Client: The target is a bacterial gamma-D-glutamyl-meso-diaminopimelate amidase, and the site is a strand with neighbouring helices and loops.

Target sequence: MDLNRNFPAANWKEGETVYRWNSAAEERDVVLLTGDKPGSEPETQALCQLIHRIQPAWVVSFHDPLACIEDPRHSELGEWLAQAFELPLVTSVGYETPGSFGSWCADLNLHCITAEFPPISSDEAQRKISLCDGKLAALAS

Starting minibinder, 63 residues: GVRYHLFLRFFYDPRRGRPVIRIPALVEIERDENGNPVEVRRYQDELSPAADSVNEIIREKLR

Predicted structure:
């Protein structure tokens, strides 16, 4: 069960979907389960409720391991993130992600930038995120 | 007006054997006298099946 395939986006798909693992040595797809219904998981429900309530101006969502910044709007914020993390900026990861958080945000016309780290340690990822969030709050002017 | 910037992290927690969504930061922004954005509050949380954590943020902040 993968939470990032459980969101109640219009493209949500029952059963199995994939994400594309792209290591330096090989490329392979990983099969992910989407849940029994769109938004079936309590974590998915809680996040959707929060977003409906607070209506954020934008969301930056951190994942791994695709090593890119995905920003469908190719915004100044996406460009800043790509430069700050030294990752390529793309408008799409190039394959379908039914039921993803990004897909759900797109349905709501909510700007969501998906920042994908390479396969790094959890501590390193947390450290990179902590350096970024304070500066991003200031840049949103 | 008040604006919110939301930061999320999706990851697999091997100790729990399950996927997790964290909120490293939910940032509340206001504008000062000169129109410059100012962070006025910041929240952190982690979503879980048994947690009412997001509901607590909603209750405390947005009541």
């Amino acid at each position: 069960m993968d939470l990032n395939r459980n969101f109640p986006a219009a493209n949500w798909k029952e059963g199995e979907t994939v994400y594309r693992w792209n290591s330096a040595a090989e490329e392979r797809d990983v099969v992910l389960l989407t849940g029994d219904k769109p938004g079936s998981e309590p974590e998915t429900q809680a996040l959707c409720q929060l977003i409906h309530r607070i209506q954020p101006a934008w969301v930056v969502s951190f994942h791994d391991p695709l090593a890119c910044i995905e920003d469908p709007r190719h915004s100044e914020l996406g460009e800043w993130l790509a430069q700050a993390f030294e990752l390529p900026l793309v408008t799409s990861v190039g394959y379908e992600t039914p039921g993803s958080f990004g897909s759900w945000c797109a349905d709501l016309n909510l700007h969501c930038i998906t920042a994908e780290f390479p396969p790094i340690s959890s501590d390193e990822a947390q450290r990179k995120i902590s350096l970024c969030d304070g500066k991003l709050a200031a840049l949103a002017s | 007006g008040v604006r919110y910037h939301l930061f999320l992290r999706f990851f697999y927690d091997p100790r729990r054997g399950r996927p997790v969504i964290r909120i490293p930061a939910l940032v509340e922004i206001e504008r000062d006298e000169n129109g410059n954005p100012v962070e006025v509050r910041r929240y952190q949380d982690e979503l879980s099946p048994a947690a009412d954590s997001v509901n607590e943020i909603i209750r405390e902040k947005l009541r």

Consultant: Every structure and binding outcome here comes from computation rather than experiment. Each step alters the running best, and its substitutions stay only if the prediction improves.

Client: What comes of serine 48 to arginine, isoleucine 58 to leucine and leucine 62 to valine?

Consultant: The modelled interaction gets stronger, so all three stay. On the binder's helix, Leu58 keeps target Leu50 and Arg53 and adds Gln49. Binder Arg48 has no steady partner, and Val62 still only grazes target Ile54. Better helix packing may help, but no substitution is isolated.

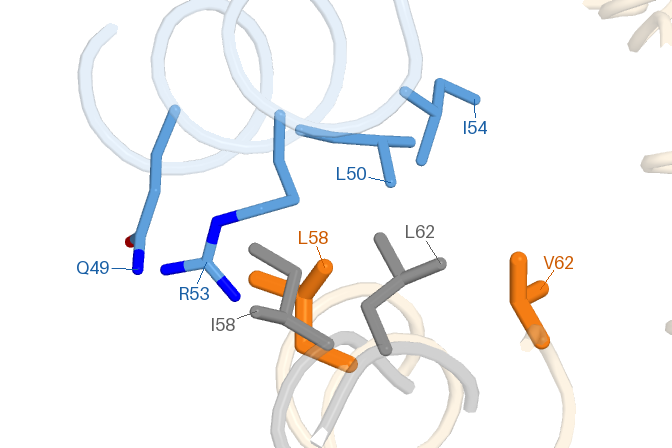
Isoleucine 58 to leucine and leucine 62 to valine (old gray, new orange), with target Gln49, Leu50, Arg53 and Ile54 (blue). Here and below, any dashes link polar atoms that lie close in one sampled model; the text follows the consensus of the predictions, so the two can differ.

Client: And glutamine 44 to glutamate?

Consultant: The modelled interaction weakens. Binder Gln44, on the fourth strand, brushes target Asp133, while glutamate holds no lasting contact, perhaps because the like charges repel.

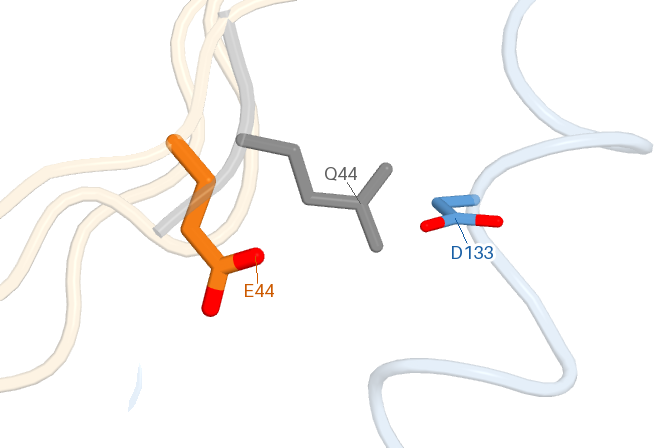
Glutamine 44 to glutamate, with target Asp133.

Client: Phenylalanine 10 to leucine, proline 19 to tryptophan and arginine 42 to threonine?

Consultant: Together they weaken the modelled interaction. On the binder's first strand, Leu10 keeps target Phe7 and His63 but loses Asn4, Phe101 and the backbone hydrogen bond with Phe62. Binder Thr42 gives up the salt bridge to target Asp133. Binder Trp19 newly reaches target Met1 and Asp2, apparently without compensating.

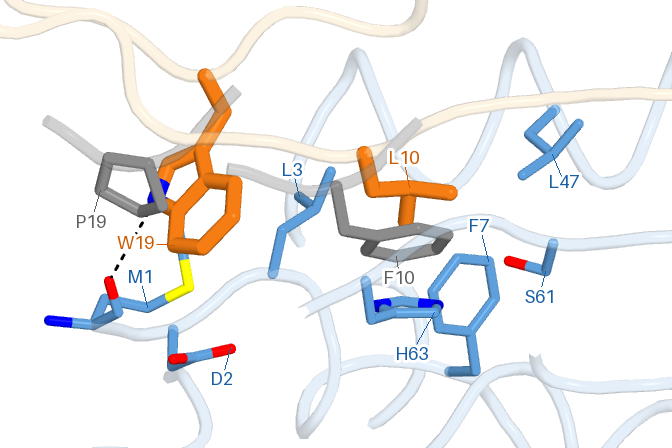
Phenylalanine 10 to leucine and proline 19 to tryptophan, with target Met1, Leu3, Phe7 and His63.

Client: What about valine 54 to isoleucine?

Consultant: The modelled interaction gets weaker. This helix position adds target Leu47 to Ala46 and Leu50, but binder Ile21 loses its packing against target Glu43 and Leu47. The extra bulk may displace that neighbour.

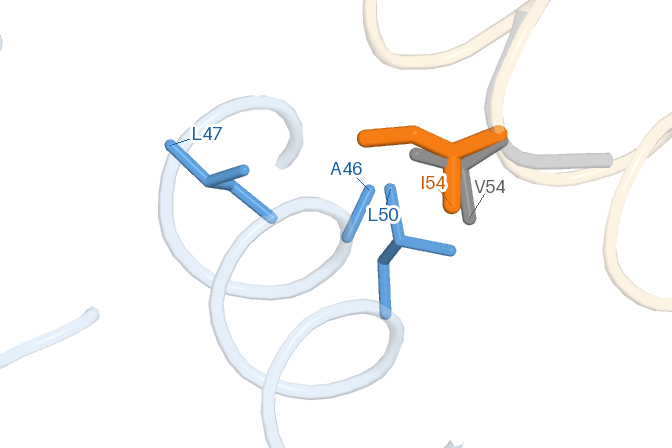
Valine 54 to isoleucine, with target Ala46, Leu47 and Leu50.

Client: Proline 24 to leucine, proline 37 to leucine and valine 54 to glutamate?

Consultant: A weaker modelled interaction results. Binder Leu24 adds target Phe62, and position 37 shifts from target Ala140 to Ser141. Binder Glu54 loses target Ala46 and Leu50, a nonpolar patch that probably suits a charge poorly.

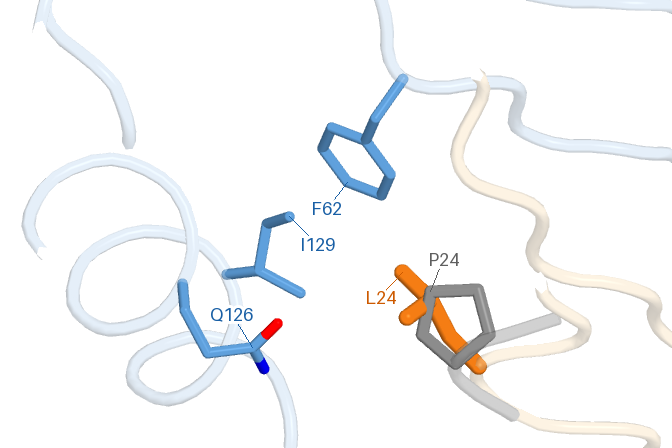
Proline 24 to leucine, with target Phe62, Gln126 and Ile129.

Client: How does histidine 5 to tyrosine fare?

Consultant: It makes the modelled interaction weaker. This first-strand residue still lies against target Trp58 and trades Ala137 for Leu136 and Ala140. Histidine's hydrogen bond to Trp58 disappears, which may outweigh the new packing.

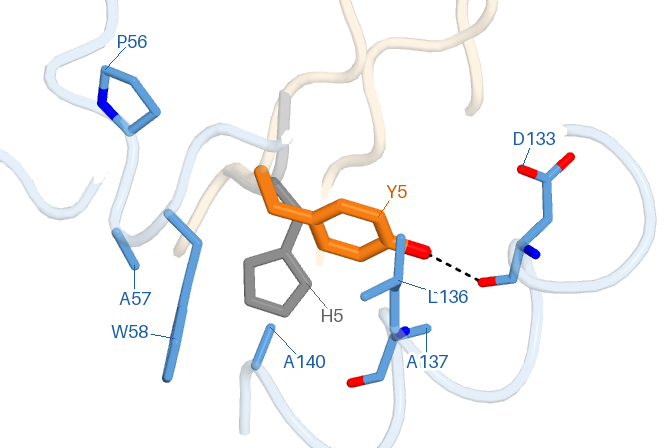
Histidine 5 to tyrosine, with target Trp58, Leu136, Ala137 and Ala140.

Client: Histidine 5 to phenylalanine, alanine 25 to aspartate and glutamate 39 to valine?

Consultant: The modelled interaction gets far weaker, and the binder cannot be placed reliably. Phenylalanine lacks histidine's hydrogen-bonding atoms, and aspartate puts a negative charge where binder Ala25 meets target Asp133. Either could hurt; binder Glu39 has little contact to lose.

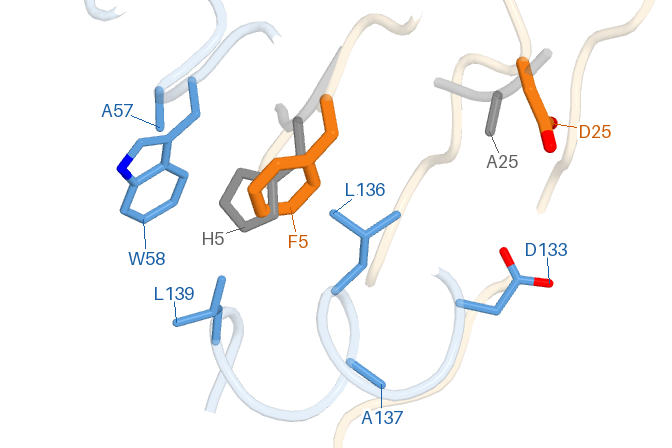
Histidine 5 to phenylalanine and alanine 25 to aspartate, with target Trp58, Asp133 and Ala137.

Client: Histidine 5 to methionine, arginine 9 to aspartate and proline 19 to tyrosine?

Consultant: This step greatly weakens the modelled interaction. Binder Met5 packs more widely but lacks the hydrogen bond to target Trp58. Binder Asp9 keeps target Ile129 but loses Phe62 and the hydrogen bonds to Ser122, plausibly for lack of reach. Binder Tyr19 retains target Leu3.

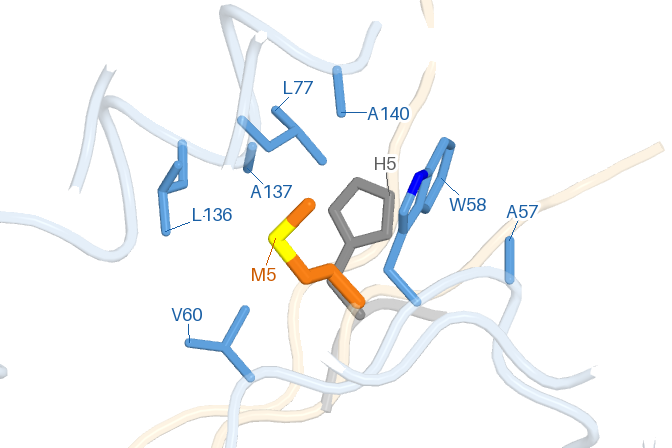
Histidine 5 to methionine, with target Trp58, Val60, Leu136 and Ala137.

Client: Leucine 26 to isoleucine, glutamate 46 to lysine and leucine 58 to tyrosine?

Consultant: The modelled interaction is much weaker, with no trustworthy arrangement. In the running best, these positions meet target Ile54, Gln126 and the helix around Leu50, respectively. Tyrosine might crowd that helix, but the cause is unresolved.

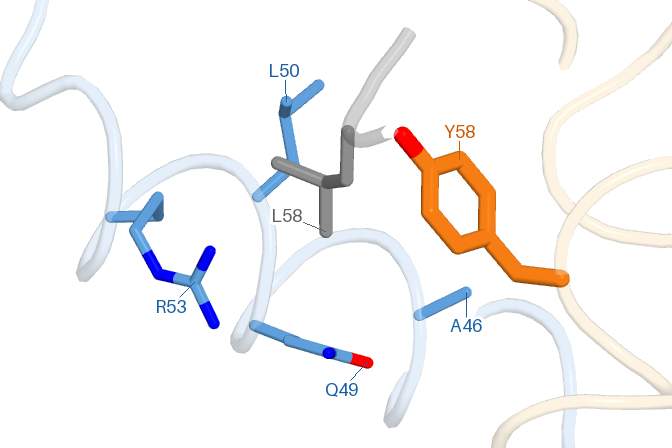
Leucine 58 to tyrosine, overlaid on the earlier pose, with target Gln49, Leu50 and Arg53.

Client: Leucine 6 to glutamine, proline 37 to leucine and arginine 42 to histidine?

Consultant: The modelled interaction weakens sharply, leaving the placement uncertain. Binder Leu6 normally nestles among target Leu50, Ile51, Pro56 and Val59, where burying a polar amide is probably costly. Histidine, shorter and mostly neutral, is also unlikely to preserve the salt bridge to target Asp133.

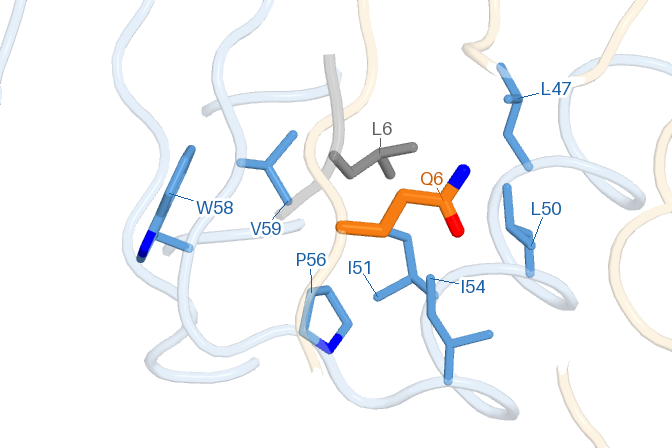
Leucine 6 to glutamine, with target Leu50, Ile51, Pro56 and Val59.

Client: What does phenylalanine 11 to valine do?

Consultant: It strengthens the modelled interaction and joins the running best. Neither side chain steadily touches the target, but neighbouring binder Phe10 gains target Leu3, so the benefit may be indirect.

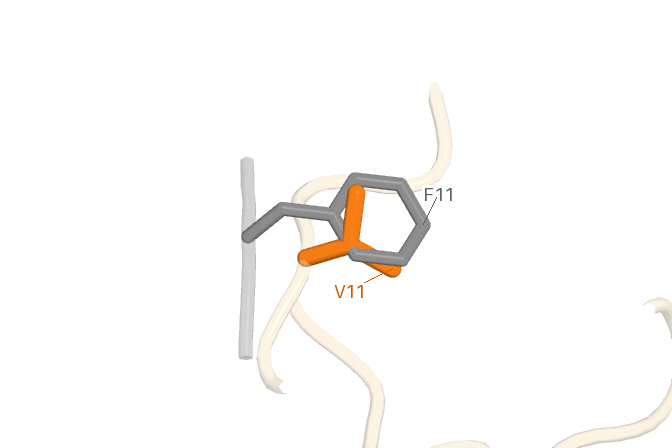
Phenylalanine 11 to valine, with no target residue near enough to draw.

Client: Leucine 8 to alanine, phenylalanine 10 to isoleucine and isoleucine 29 to serine?

Consultant: The modelled interaction becomes far weaker, without a dependable structure. Binder Leu8 ordinarily contacts target Leu47, Val59 and Phe101, sharing the latter with binder Phe10. Shrinking both probably leaves a hydrophobic gap. Binder Ile29 has no steady contact to forfeit.

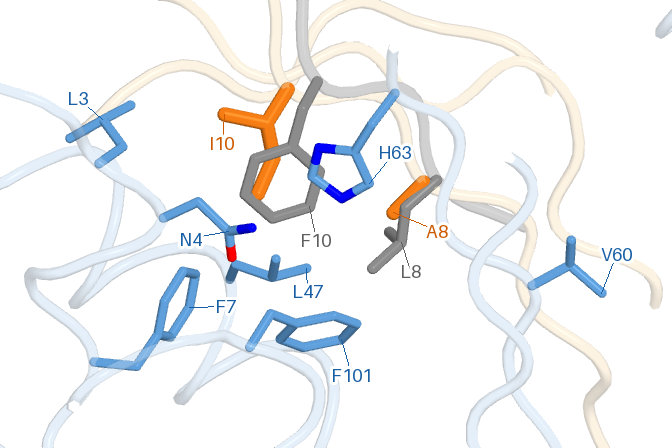
Leucine 8 to alanine and phenylalanine 10 to isoleucine, with target Phe7, Leu47, His63 and Phe101.

Client: Arginine 3 to methionine, arginine 42 to phenylalanine and asparagine 55 to threonine?

Consultant: They leave the modelled interaction much weaker. Binder Met3 settles against target Ala57, and binder Thr55 loses a faint touch on target Gln49. Binder Phe42 exchanges the salt bridge with target Asp133 for packing against Leu136, possibly a poor trade.

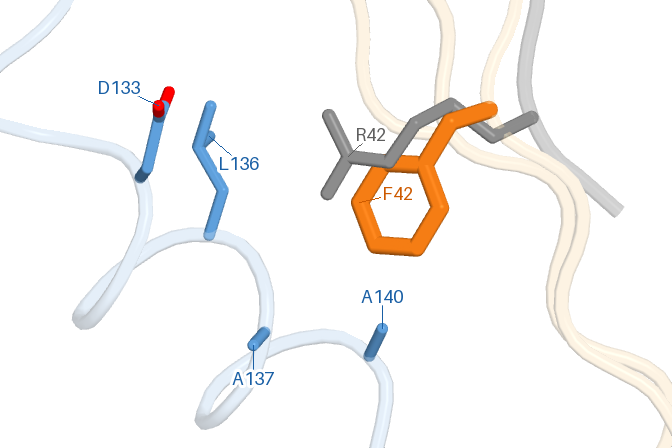
Arginine 42 to phenylalanine, with target Asp133 and Leu136.

Client: Proline 19 to tryptophan, isoleucine 21 to arginine and proline 37 to valine?

Consultant: A far weaker modelled interaction follows, with no reliable pose. Binder Ile21, on the second strand, normally rests against target Leu3, Glu43 and Leu47. Arginine might seem to suit the glutamate, but the two leucines probably disfavor its charge.

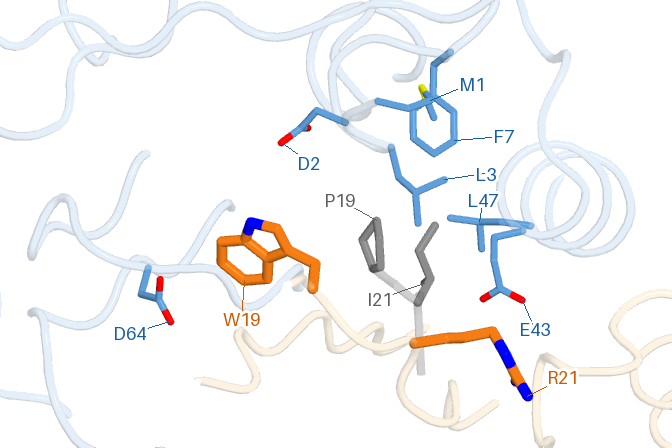
Proline 19 to tryptophan and isoleucine 21 to arginine, overlaid on the earlier pose, with target Leu3, Glu43 and Leu47.

Client: Phenylalanine 10 to alanine, glutamine 44 to isoleucine and alanine 51 to threonine?

Consultant: The modelled interaction gets much weaker, and the binder's position is unclear. Alanine cannot fill the space of binder Phe10's ring, and threonine may crowd the spot where binder Ala51 meets target Pro42 and Glu43.

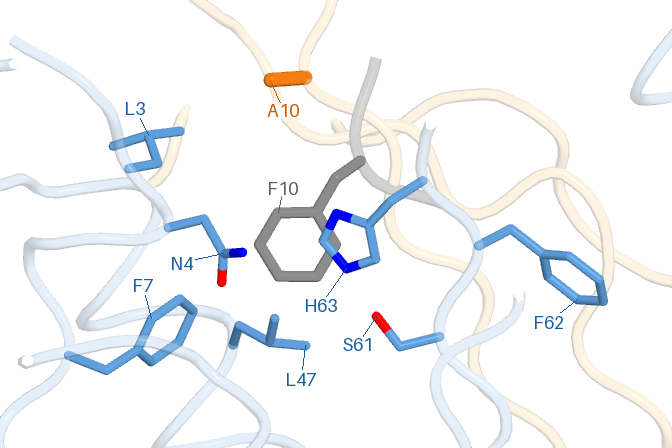
Phenylalanine 10 to alanine, with target Leu3, Asn4, Phe7 and His63.

Client: Phenylalanine 10 to glutamine, proline 37 to valine and alanine 50 to serine?

Consultant: Again the modelled interaction weakens greatly. Binder Gln10 keeps only target His63, suggesting that an amide cannot stand in for the ring. Binder Val37 also loses target Ala140, and binder Ser50 loses the backbone hydrogen bond to target Glu43.

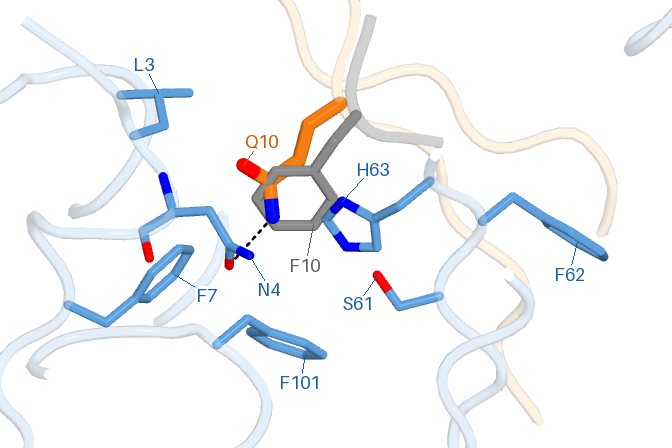
Phenylalanine 10 to glutamine, with target Phe7, Phe62, His63 and Phe101.

Client: And isoleucine 57 to glutamate?

Consultant: That makes the modelled interaction far weaker. Binder Ile57 only skims target Leu50, and glutamate has no steady partner, so direct contacts explain little. The charge may unsettle the binder's helix; elsewhere, hydrogen bonds to target Glu43 and Gln126 disappear.

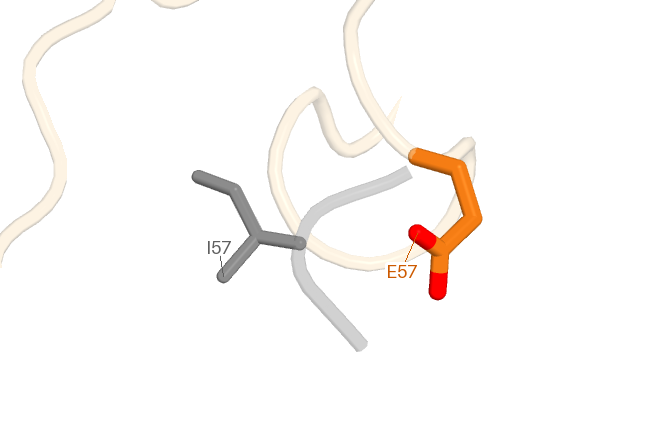
Isoleucine 57 to glutamate, the old binder overlaid on the new pose, with no target residue near enough to draw.

Client: Arginine 3 to glutamate, glutamine 44 to glutamate and valine 54 to isoleucine?

Consultant: The modelled interaction gets stronger, and all three stay. Binder Glu3 packs against target Ala57, which arginine only grazes, and binder Ile54 keeps target Ala46 and Leu50. Binder Val62 gains target Arg53 and Ile54, while binder Arg63 adds a backbone hydrogen bond to target Arg53. Yet binder Glu44 sits near the like charge of target Asp133. The substitutions at 44 and 54 each lose alone in an earlier running best, so Glu3, the combination or the changed background could be responsible.

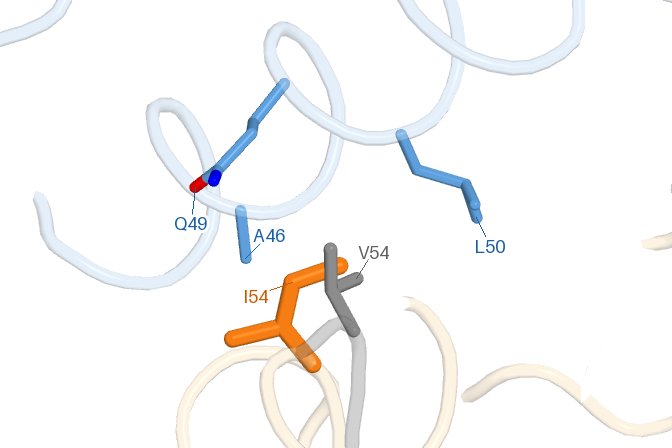
Valine 54 to isoleucine, with target Ala46, Gln49 and Leu50.

Client: Which design is best overall?

Consultant: The one from that step, with a confidently predicted interface and a far stronger modelled interaction than the start. It carries Glu3, Val11, Glu44, Arg48, Ile54, Leu58 and Val62.

Final sequence: GVEYHLFLRFVYDPRRGRPVIRIPALVEIERDENGNPVEVRRYEDELRPAADSINEILREKVR

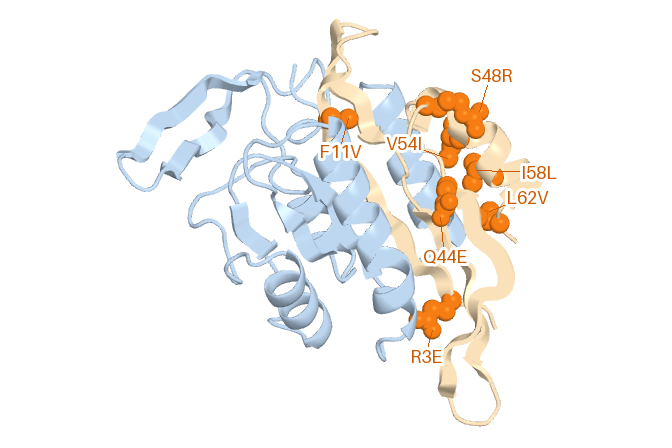
The final complex, target pale blue and binder pale orange, with side chains that differ from the start as orange spheres.

Client: So what does this target want from a binder?

Consultant: The predictions favor a strand whose residues 4, 6, 8 and 10 pair with the target's backbone from Ala57 to Phe62. On the binder, they favor hydrophobic Leu6, Leu8 and Ile21, aromatic Phe10, histidine at 5, and aliphatic side chains at 54 and 58 against the target's helix. Binder Arg9 and Arg42 supply long polar links to target Ser122 and Asp133, respectively.

They disfavor shrinking those hydrophobic residues or making them polar, replacing those arginines, and putting glutamate at binder position 57. Much of this is inferred from grouped substitutions, and a substitution that loses alone can still belong to a better combination.